# A minibinder against the immunity protein Imm1

The binder covers a sheet of strands on the bacterial immunity protein Imm1, together with the loops around it. This surface mixes methionines and other nonpolar side chains with polar and charged groups. The binder, an 84-residue miniprotein, meets it mainly through two strands and the loop leading into the second.

Target sequence: MKLNFKDYAIEPLPERDFLDANSLNDFLEDQRNESMMCKLVSDSGYQLQIGIDGDIGCAQFLSNDDMPPYYMALAPIQIIEEDSHDFDMTGSATYVASEHCLPFDLLKKIVIEFLQTGQRSELVKWEEV

Starting binder: MEPRRLTPEERAERARRWFEENQPADRTILKVEADGEHAAVVYYRRPDGVLYAPKLAGPGFAPDNPEPDTMPFVGKVREREILQ

This is the structural model for those sequences.
Amino acid sequence: MKLNFKDYAIEPLPERDFLDANSLNDFLEDQRNESMMCKLVSDSGYQLQIGIDGDIGCAQFLSNDDMPPYYMALAPIQIIEEDSHDFDMTGSATYVASEHCLPFDLLKKIVIEFLQTGQRSELVKWEEV
Amino acid sequence: MEPRRLTPEERAERARRWFEENQPADRTILKVEADGEHAAVVYYRRPDGVLYAPKLAGPGFAPDNPEPDTMPFVGKVREREILQ
């Protein structure tokens, strides 16, 4: 299964394909040092939109046509004290509620499972938003 | 020549149209506002009373692009985040 990456924090939007878990894992670790939000498009017909900011991440699952329903990964534990966390999206803040703020290592597992299955990971619950 | 950027008002209107054309009719729009140079936020309420604020961002808000590549990231919000 293939993921097409698009980084909406940078103009022009860079694109990259990922075919294997090891290269995707290494890429996600490299991105950890900067706040970013991006789109990962699967040939399964679905996409995963993710945010990464150091030790915190988030994930939204939707079809490739951008239409509802949208599903947000629910954190199994609360990892931030505030009501929300601010992710950078194209130079402006995108607030993500604390119940959707994931530990980065869990986000990586969710993304790797999405590469492998094209579907939502069963490691977490998902809330329709 | 640089591509023309949408005004904040044009971005908000395009985001409102996209929402109205693509989302179920049972969502009630409360507010639409431009955000930065390339984004807009649509604040809405679902029938169960829960509030959401999708941000629509990316090159899809360029005036000459009829089928934009957008990133509709939908966040859940609190009422105080809308009314401030």

Every structure and outcome here is computed, not measured. Each trial edits the parent sequence, meaning the best design up to that point, and is compared with it.

## The polar rim

Owing to His38→Leu, the complex is predicted to weaken greatly. In the parent sequence, this binder loop histidine rests against target Glu11 and hydrogen-bonds to it. Leucine cannot make that bond and would put a greasy group beside a carboxylate. This may account for the loss, though the variant has no reliable pose to check it against.

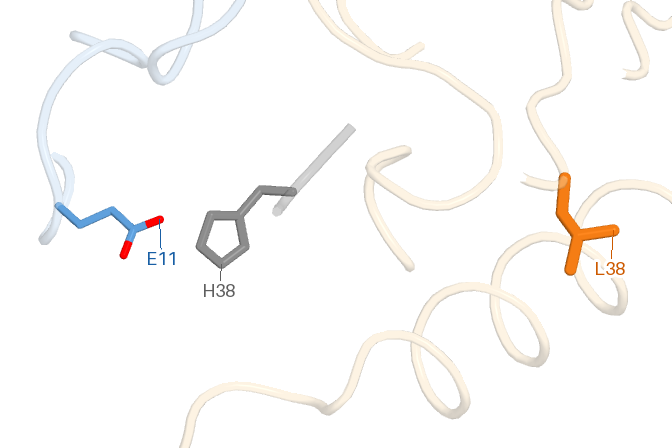
His38→Leu near target Glu11, overlaid on the parent's pose, with the old side chain gray, the new one orange and target residues blue. In every panel, a dashed line is a polar contact in that particular model; only those that persist from model to model count as bonds in the text.

Variant Thr70→Asp + Lys76→His, scored against the target, shows a loss in predicted affinity. In the parent, binder Thr70 hydrogen-bonds to target Asp66 and, through its backbone, to Lys39. Binder Lys76, on strand 4, forms salt bridges with target Glu99 and Glu127. An aspartate could repel Asp66, while a shorter, mostly neutral histidine is a poor partner for the glutamates. The variant's placement is uncertain, and either edit could be responsible.

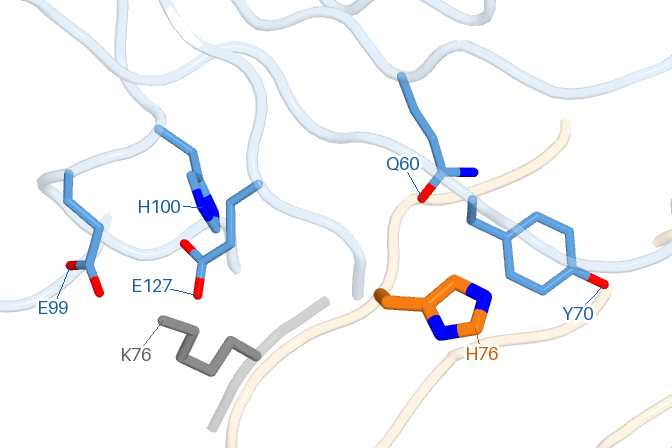
Lys76→His overlaid on the parent's pose, with target Glu99, His100 and Glu127.

The predicted outcome of Thr70→Gln + Arg78→Met + Arg80→Tyr for engagement of the target is a loss. Glutamine is longer than threonine and may fit the binder's loop less well beside target Asp66. The other edits strip positive charge from around target Asp83, which binder Arg78 grazes and Arg80, in helix 2, holds in a salt bridge. No dependable pose emerges, so these explanations remain tentative.

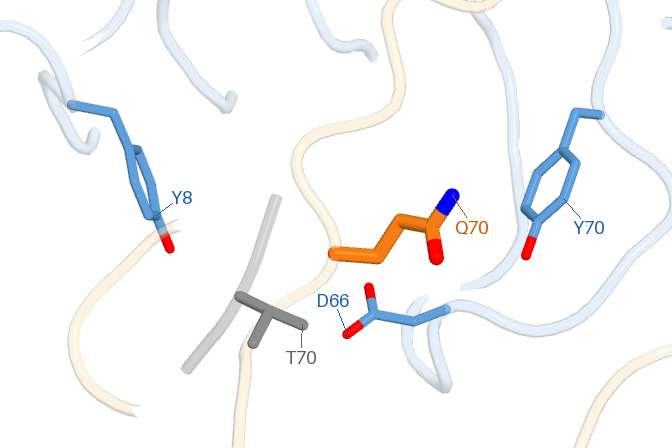
Thr70→Gln overlaid on the parent's pose, with target Tyr8, Asp66 and Tyr70.

## Around target Tyr8 and Met89

Against the parent sequence, the Arg46→Leu + Met71→Pro variant loses heavily on predicted affinity. Binder Arg46, on strand 2, only brushes target Glu128 and Val129. Met71, in the binder's central loop, nestles among target Tyr8, Met37, Cys38, Gln49 and Met89. Proline lacks that reach and restricts the backbone, which could distort the loop. The variant cannot be placed with confidence, however, and the arginine edit may also contribute.

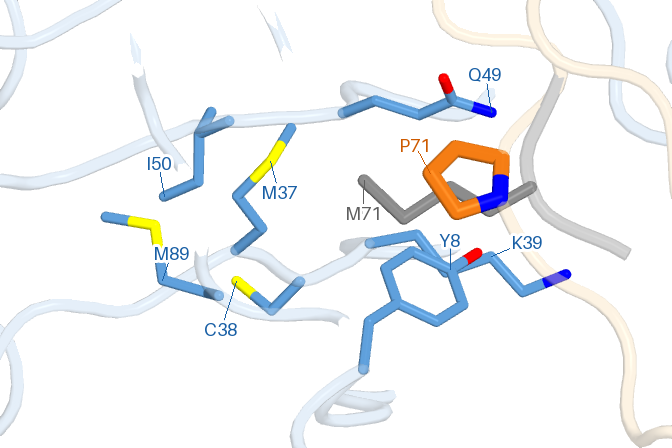
Met71→Pro among target Tyr8, Met37, Cys38, Lys39, Gln49 and Met89.

After Ala57→Leu, the binder is expected to bind about as before. The alanine, on strand 3, lies against target Met89, and leucine keeps that contact while extending to target Tyr8. There appears to be room for a larger nonpolar group, but filling it brings no clear benefit. Alanine stays.

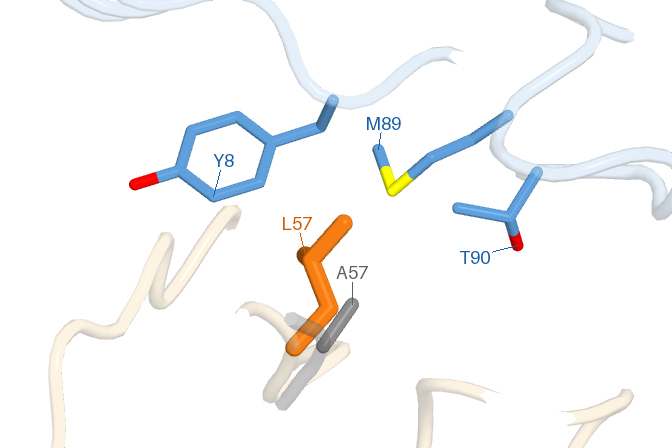
Ala57→Leu beside target Tyr8, Met89 and Thr90.

## The target's aspartate loop and its neighbours

Owing to Asn22→Lys, the modelled complex strengthens. This position in the binder's first helix leans on target Met67 both before and after the edit, so the contacts do not explain the gain. One possibility is that a positive charge suits the nearby target Asp65 and Asp66. Lys22 joins the parent sequence.

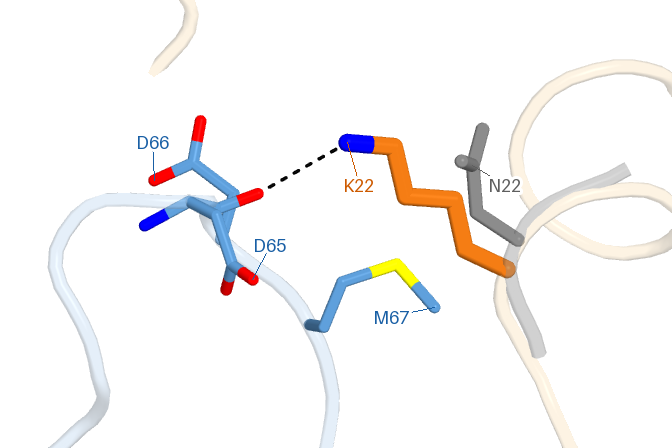
Asn22→Lys beside target Asp65, Asp66 and Met67.

Variant Gln23→Thr + Asp69→Tyr + Glu81→Ile, scored against the target, shows a large loss in predicted affinity. Binder Gln23 lies against target Pro68 and Tyr70 and hydrogen-bonds to the tyrosine, whereas the shorter threonine only skims Pro68. In the central loop, binder Asp69 makes salt bridges with target Lys6 and Lys39 and a hydrogen bond with Tyr8. The new tyrosine gives these up and merely grazes target Asp66. In helix 2, Ile81 still touches target Tyr95 but lacks the glutamate's hydrogen bond.

The unedited binder Met71 also slips off target Tyr8, Cys38 and Gln49, although it gains a backbone hydrogen bond to Gln49. The disturbance thus seems to spread along the loop, and no single edit can be blamed.

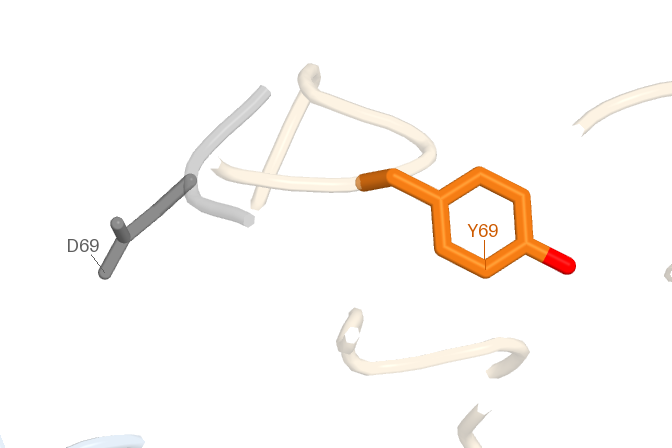
Asp69→Tyr, with the old binder overlaid on the new pose and no target residue near enough to draw.

The predicted outcome of Asp69→His + Thr70→Ser for engagement of the target is a loss. Histidine hardly reaches target Lys39, and the aspartate's salt bridges and bond to target Tyr8 disappear. Binder Thr70 makes only light contacts in this parent, and serine retains just a faint one with target Asp66. Elsewhere, binder Arg46 loses a salt bridge with target Glu128, and binder Lys55 stops resting on target Thr94. Both variants lacking Asp69 fare worse, suggesting that the target's lysines favor an acidic partner, although neither tests that edit alone.

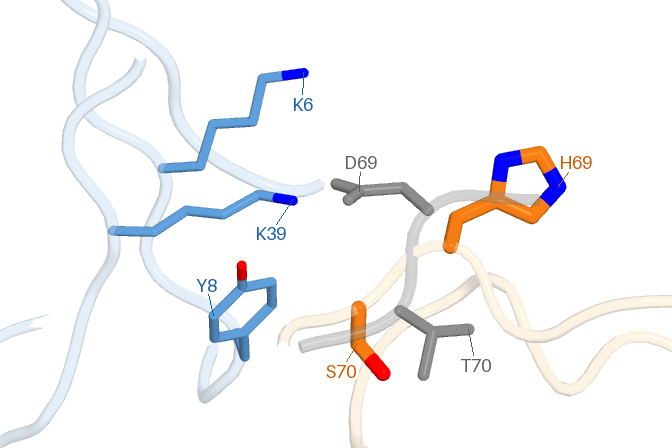
Asp69→His + Thr70→Ser near target Lys6, Tyr8 and Lys39.

## The target strand from Met89 to Thr94

Against the parent sequence, the Lys55→Ala variant loses on predicted affinity. From binder strand 3, the lysine lays its carbon chain along target Met89 and Thr94. Its amino group hydrogen-bonds to target Ser92 and Thr94 and to the backbone of Ser92 and Ala93. Alanine is too short to do more than brush Met89 and Thr94, and it has no polar tip. New packing of binder Asp35 on target Ser92, and of binder Pro59 on target Leu13, apparently does not compensate.

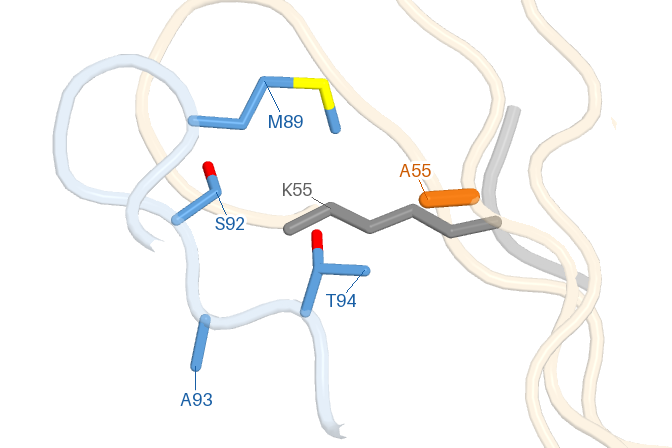
Lys55→Ala against target Met89, Ser92, Ala93 and Thr94.

## The patch at target Pro68 and Tyr70

After Gln23→Phe + Pro54→Val + Pro63→Val, the binder is expected to bind much more tightly. Phenylalanine gives up the glutamine's hydrogen bond but still covers target Pro68 and Tyr70, whose rings are natural partners for an aromatic side chain. Binder positions 54, on strand 3, and 63, in a loop, make no lasting target contact as either proline or valine, though replacing prolines may let the backbone settle differently.

The central loop also engages more closely. Binder Asp69 packs against target Tyr8, while binder Pro72 meets target Tyr70 and forms a backbone hydrogen bond to target Gln49. The gain belongs to the three edits together, and all are carried forward.

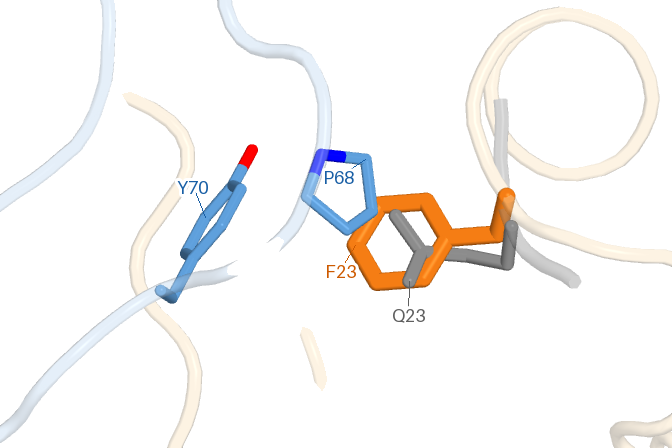
Gln23→Phe against target Pro68 and Tyr70.

## The central pocket and its surroundings

Owing to Asp35→Asn + Phe73→Leu, the predicted strength of the complex is about what it was. On binder strand 1, asparagine trades the aspartate's hydrogen bond to target Ser92 for a glancing contact. Binder Phe73, on strand 4, occupies a pocket lined by target Met37, Cys58, Gln60, Met72, Met89, Thr94 and Val96. Leucine reaches only Gln60, Met89 and Thr94, and binder Lys76 also lets go of target Glu99, His100 and Val129. The contacts do not explain why these losses cost so little. Neither edit is kept.

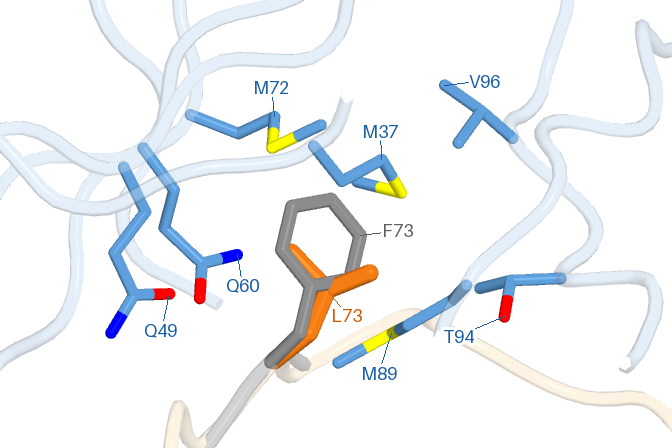
Phe73→Leu in the pocket, with target Met37, Gln60, Met72, Met89, Thr94 and Val96.

Variant Met71→Asn, scored against the target, shows essentially no change in predicted affinity. Asparagine gives up most of the methionine's packing, keeping target Tyr8 and adding a hydrogen bond to target Lys39. Binder Thr70 gains a bond to target Asp66, and binder Phe73 reaches target Gln49. In exchange, binder Asp69 loses its bonds to target Lys6 and Tyr8, and binder Lys22 its bond to the backbone of target Asp65. The changes may roughly cancel, and position 71 evidently need not be hydrophobic. Methionine remains in the parent sequence.

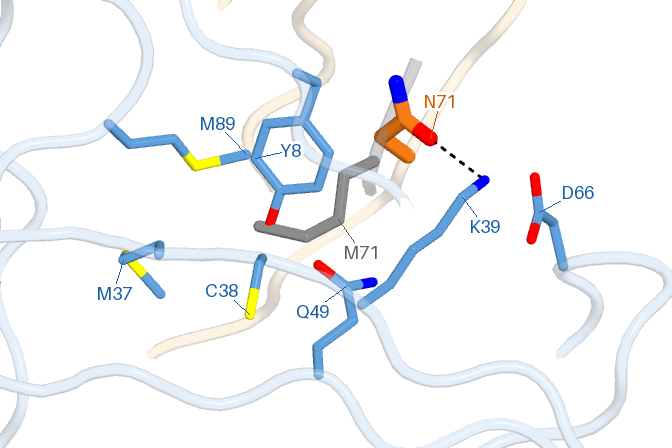
Met71→Asn with target Tyr8, Met37, Lys39, Gln49 and Met89.

The predicted outcome of Met71→His + Phe73→Thr + Glu81→Leu for engagement of the target is a severe loss, with no trustworthy pose. Histidine puts a rigid ring where the flexible methionine fitted, and threonine is small and polar for the largely nonpolar pocket. Leucine replaces a glutamate that rests on target Tyr95. Changing positions 71 and 73 together may remove too much of the central packing, but the three effects cannot be separated.

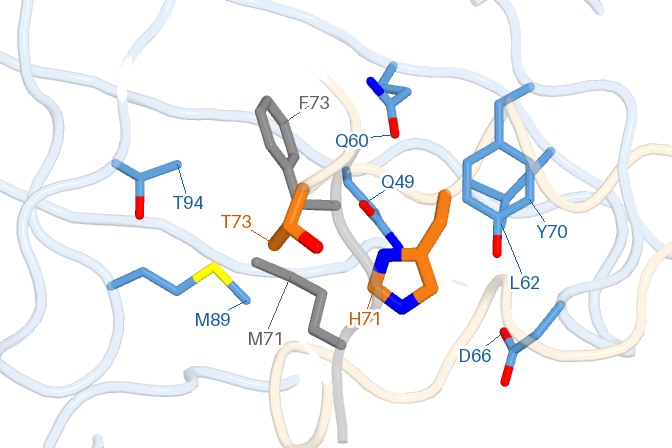
Met71→His + Phe73→Thr overlaid on the parent's pose, with target Gln49, Gln60, Tyr70, Met89 and Thr94.

Against the parent sequence, the Phe23→Asp variant loses on predicted affinity. The phenylalanine covers target Pro68 and Tyr70, while aspartate scarcely meets the proline and leaves the tyrosine altogether. Binder Pro72 also loses target Tyr70, and binder Lys76 loses target Val129. This single edit suggests that the patch prefers a broad nonpolar face to a small charged group, though it does not establish how much Phe23 contributed to the earlier gain.

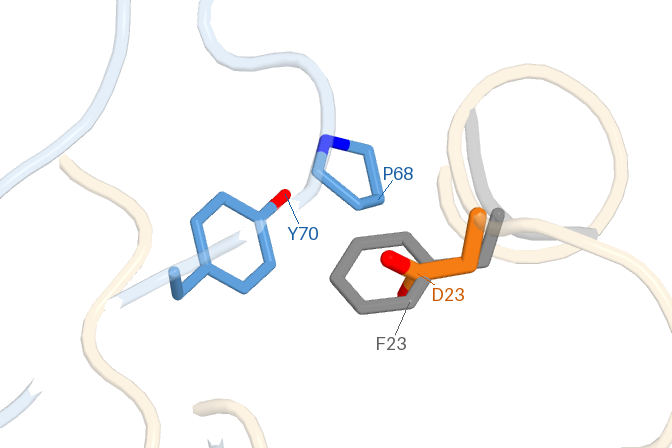
Phe23→Asp beside target Pro68 and Tyr70.

After Asp64→Glu + Phe73→Trp, the binder is expected to bind more tightly. Tryptophan keeps all the phenylalanine's pocket contacts and extends to target Gln49 and Ala59. Binder Pro59 also settles against target Ile10, while binder Lys76 parts from target Glu99, His100 and Val129. Fuller occupation of the pocket is a plausible cause, since binder loop position 64 has no persistent target contact with either acid. Tryptophan is not tested alone, however, and both edits enter the parent sequence.

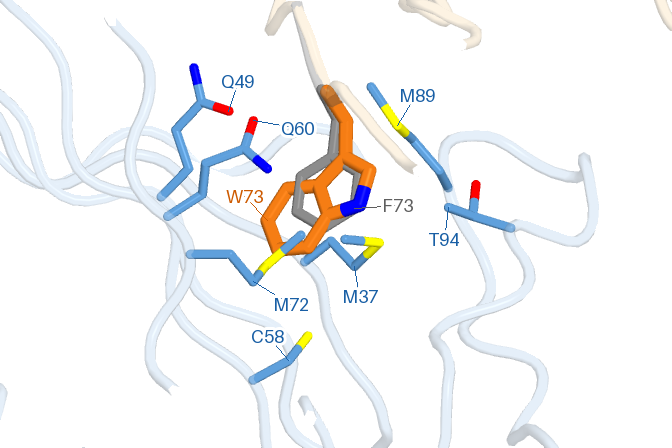
Phe73→Trp among target Met37, Gln49, Cys58, Gln60, Met72, Met89 and Thr94.

Owing to Val74→Arg, the modelled complex weakens sharply. On binder strand 4, the valine sits against target Tyr70 and Val129 and makes a backbone hydrogen bond to target Gln60. Arginine keeps all of this and adds a side-chain bond to Gln60, but the binder shifts on the target. Binder Phe23 leaves target Pro68, binder His38 leaves target Thr90, and binder Lys55 no longer packs against target Ser92. The long, charged side chain probably fits only by displacing the binder, at a cost greater than its new bond repays. Valine stays.

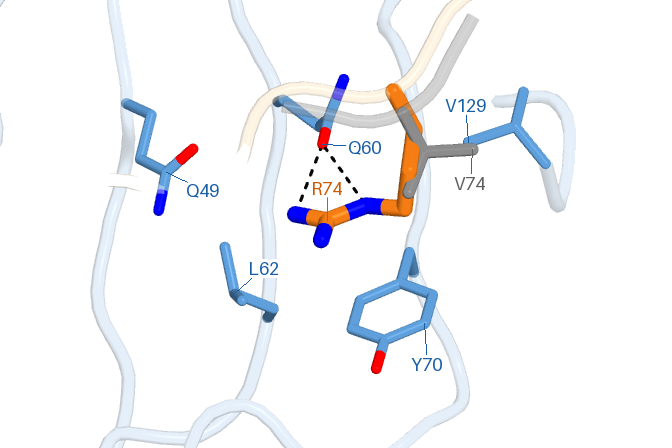
Val74→Arg with target Gln49, Gln60, Leu62, Tyr70 and Val129.

## What the Imm1 surface favors

The best design carries Asn22→Lys + Gln23→Phe + Pro54→Val + Pro63→Val + Asp64→Glu + Phe73→Trp. Its predicted binding is far better than that of the starting binder, and its interface is modelled with confidence.

Final binder: MEPRRLTPEERAERARRWFEEKFPADRTILKVEADGEHAAVVYYRRPDGVLYAVKLAGPGFAVENPEPDTMPWVGKVREREILQ

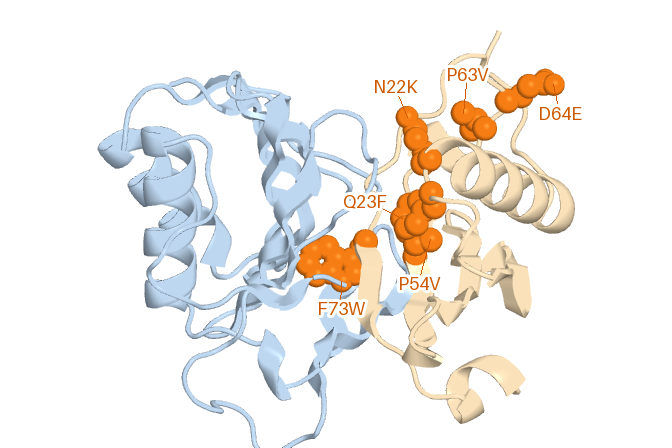
The whole final complex, with the target pale blue, the binder pale orange and side chains that differ from the start as orange spheres.

The predictions favor an interface centred on binder positions 69 to 74. Position 73 suits a hydrophobic side chain in the pocket around target Met37, Met72 and Met89. Tryptophan features in the best design, although leucine is tolerated in a paired edit. Position 74 favors compact valine over arginine, and position 71 accepts methionine or asparagine. Away from this core, phenylalanine at 23 suits target Pro68 and Tyr70, while position 57 takes alanine or leucine.

Around that packing, the predictions favor lysine at 22 near the target's aspartate loop, lysine at 55 against target Ser92 and Thr94, and histidine over leucine at 38. Combined edits give weaker support for keeping Asp69 opposite target Lys6 and Tyr8, Thr70 in the loop, and Lys76 opposite target Glu127.

The changes to avoid, on these predictions, are truncating Lys55 and placing aspartate at 23, leucine at 38 or arginine at 74. Proline or histidine at 71 and threonine at 73 are also suspect, though each appears only alongside other edits.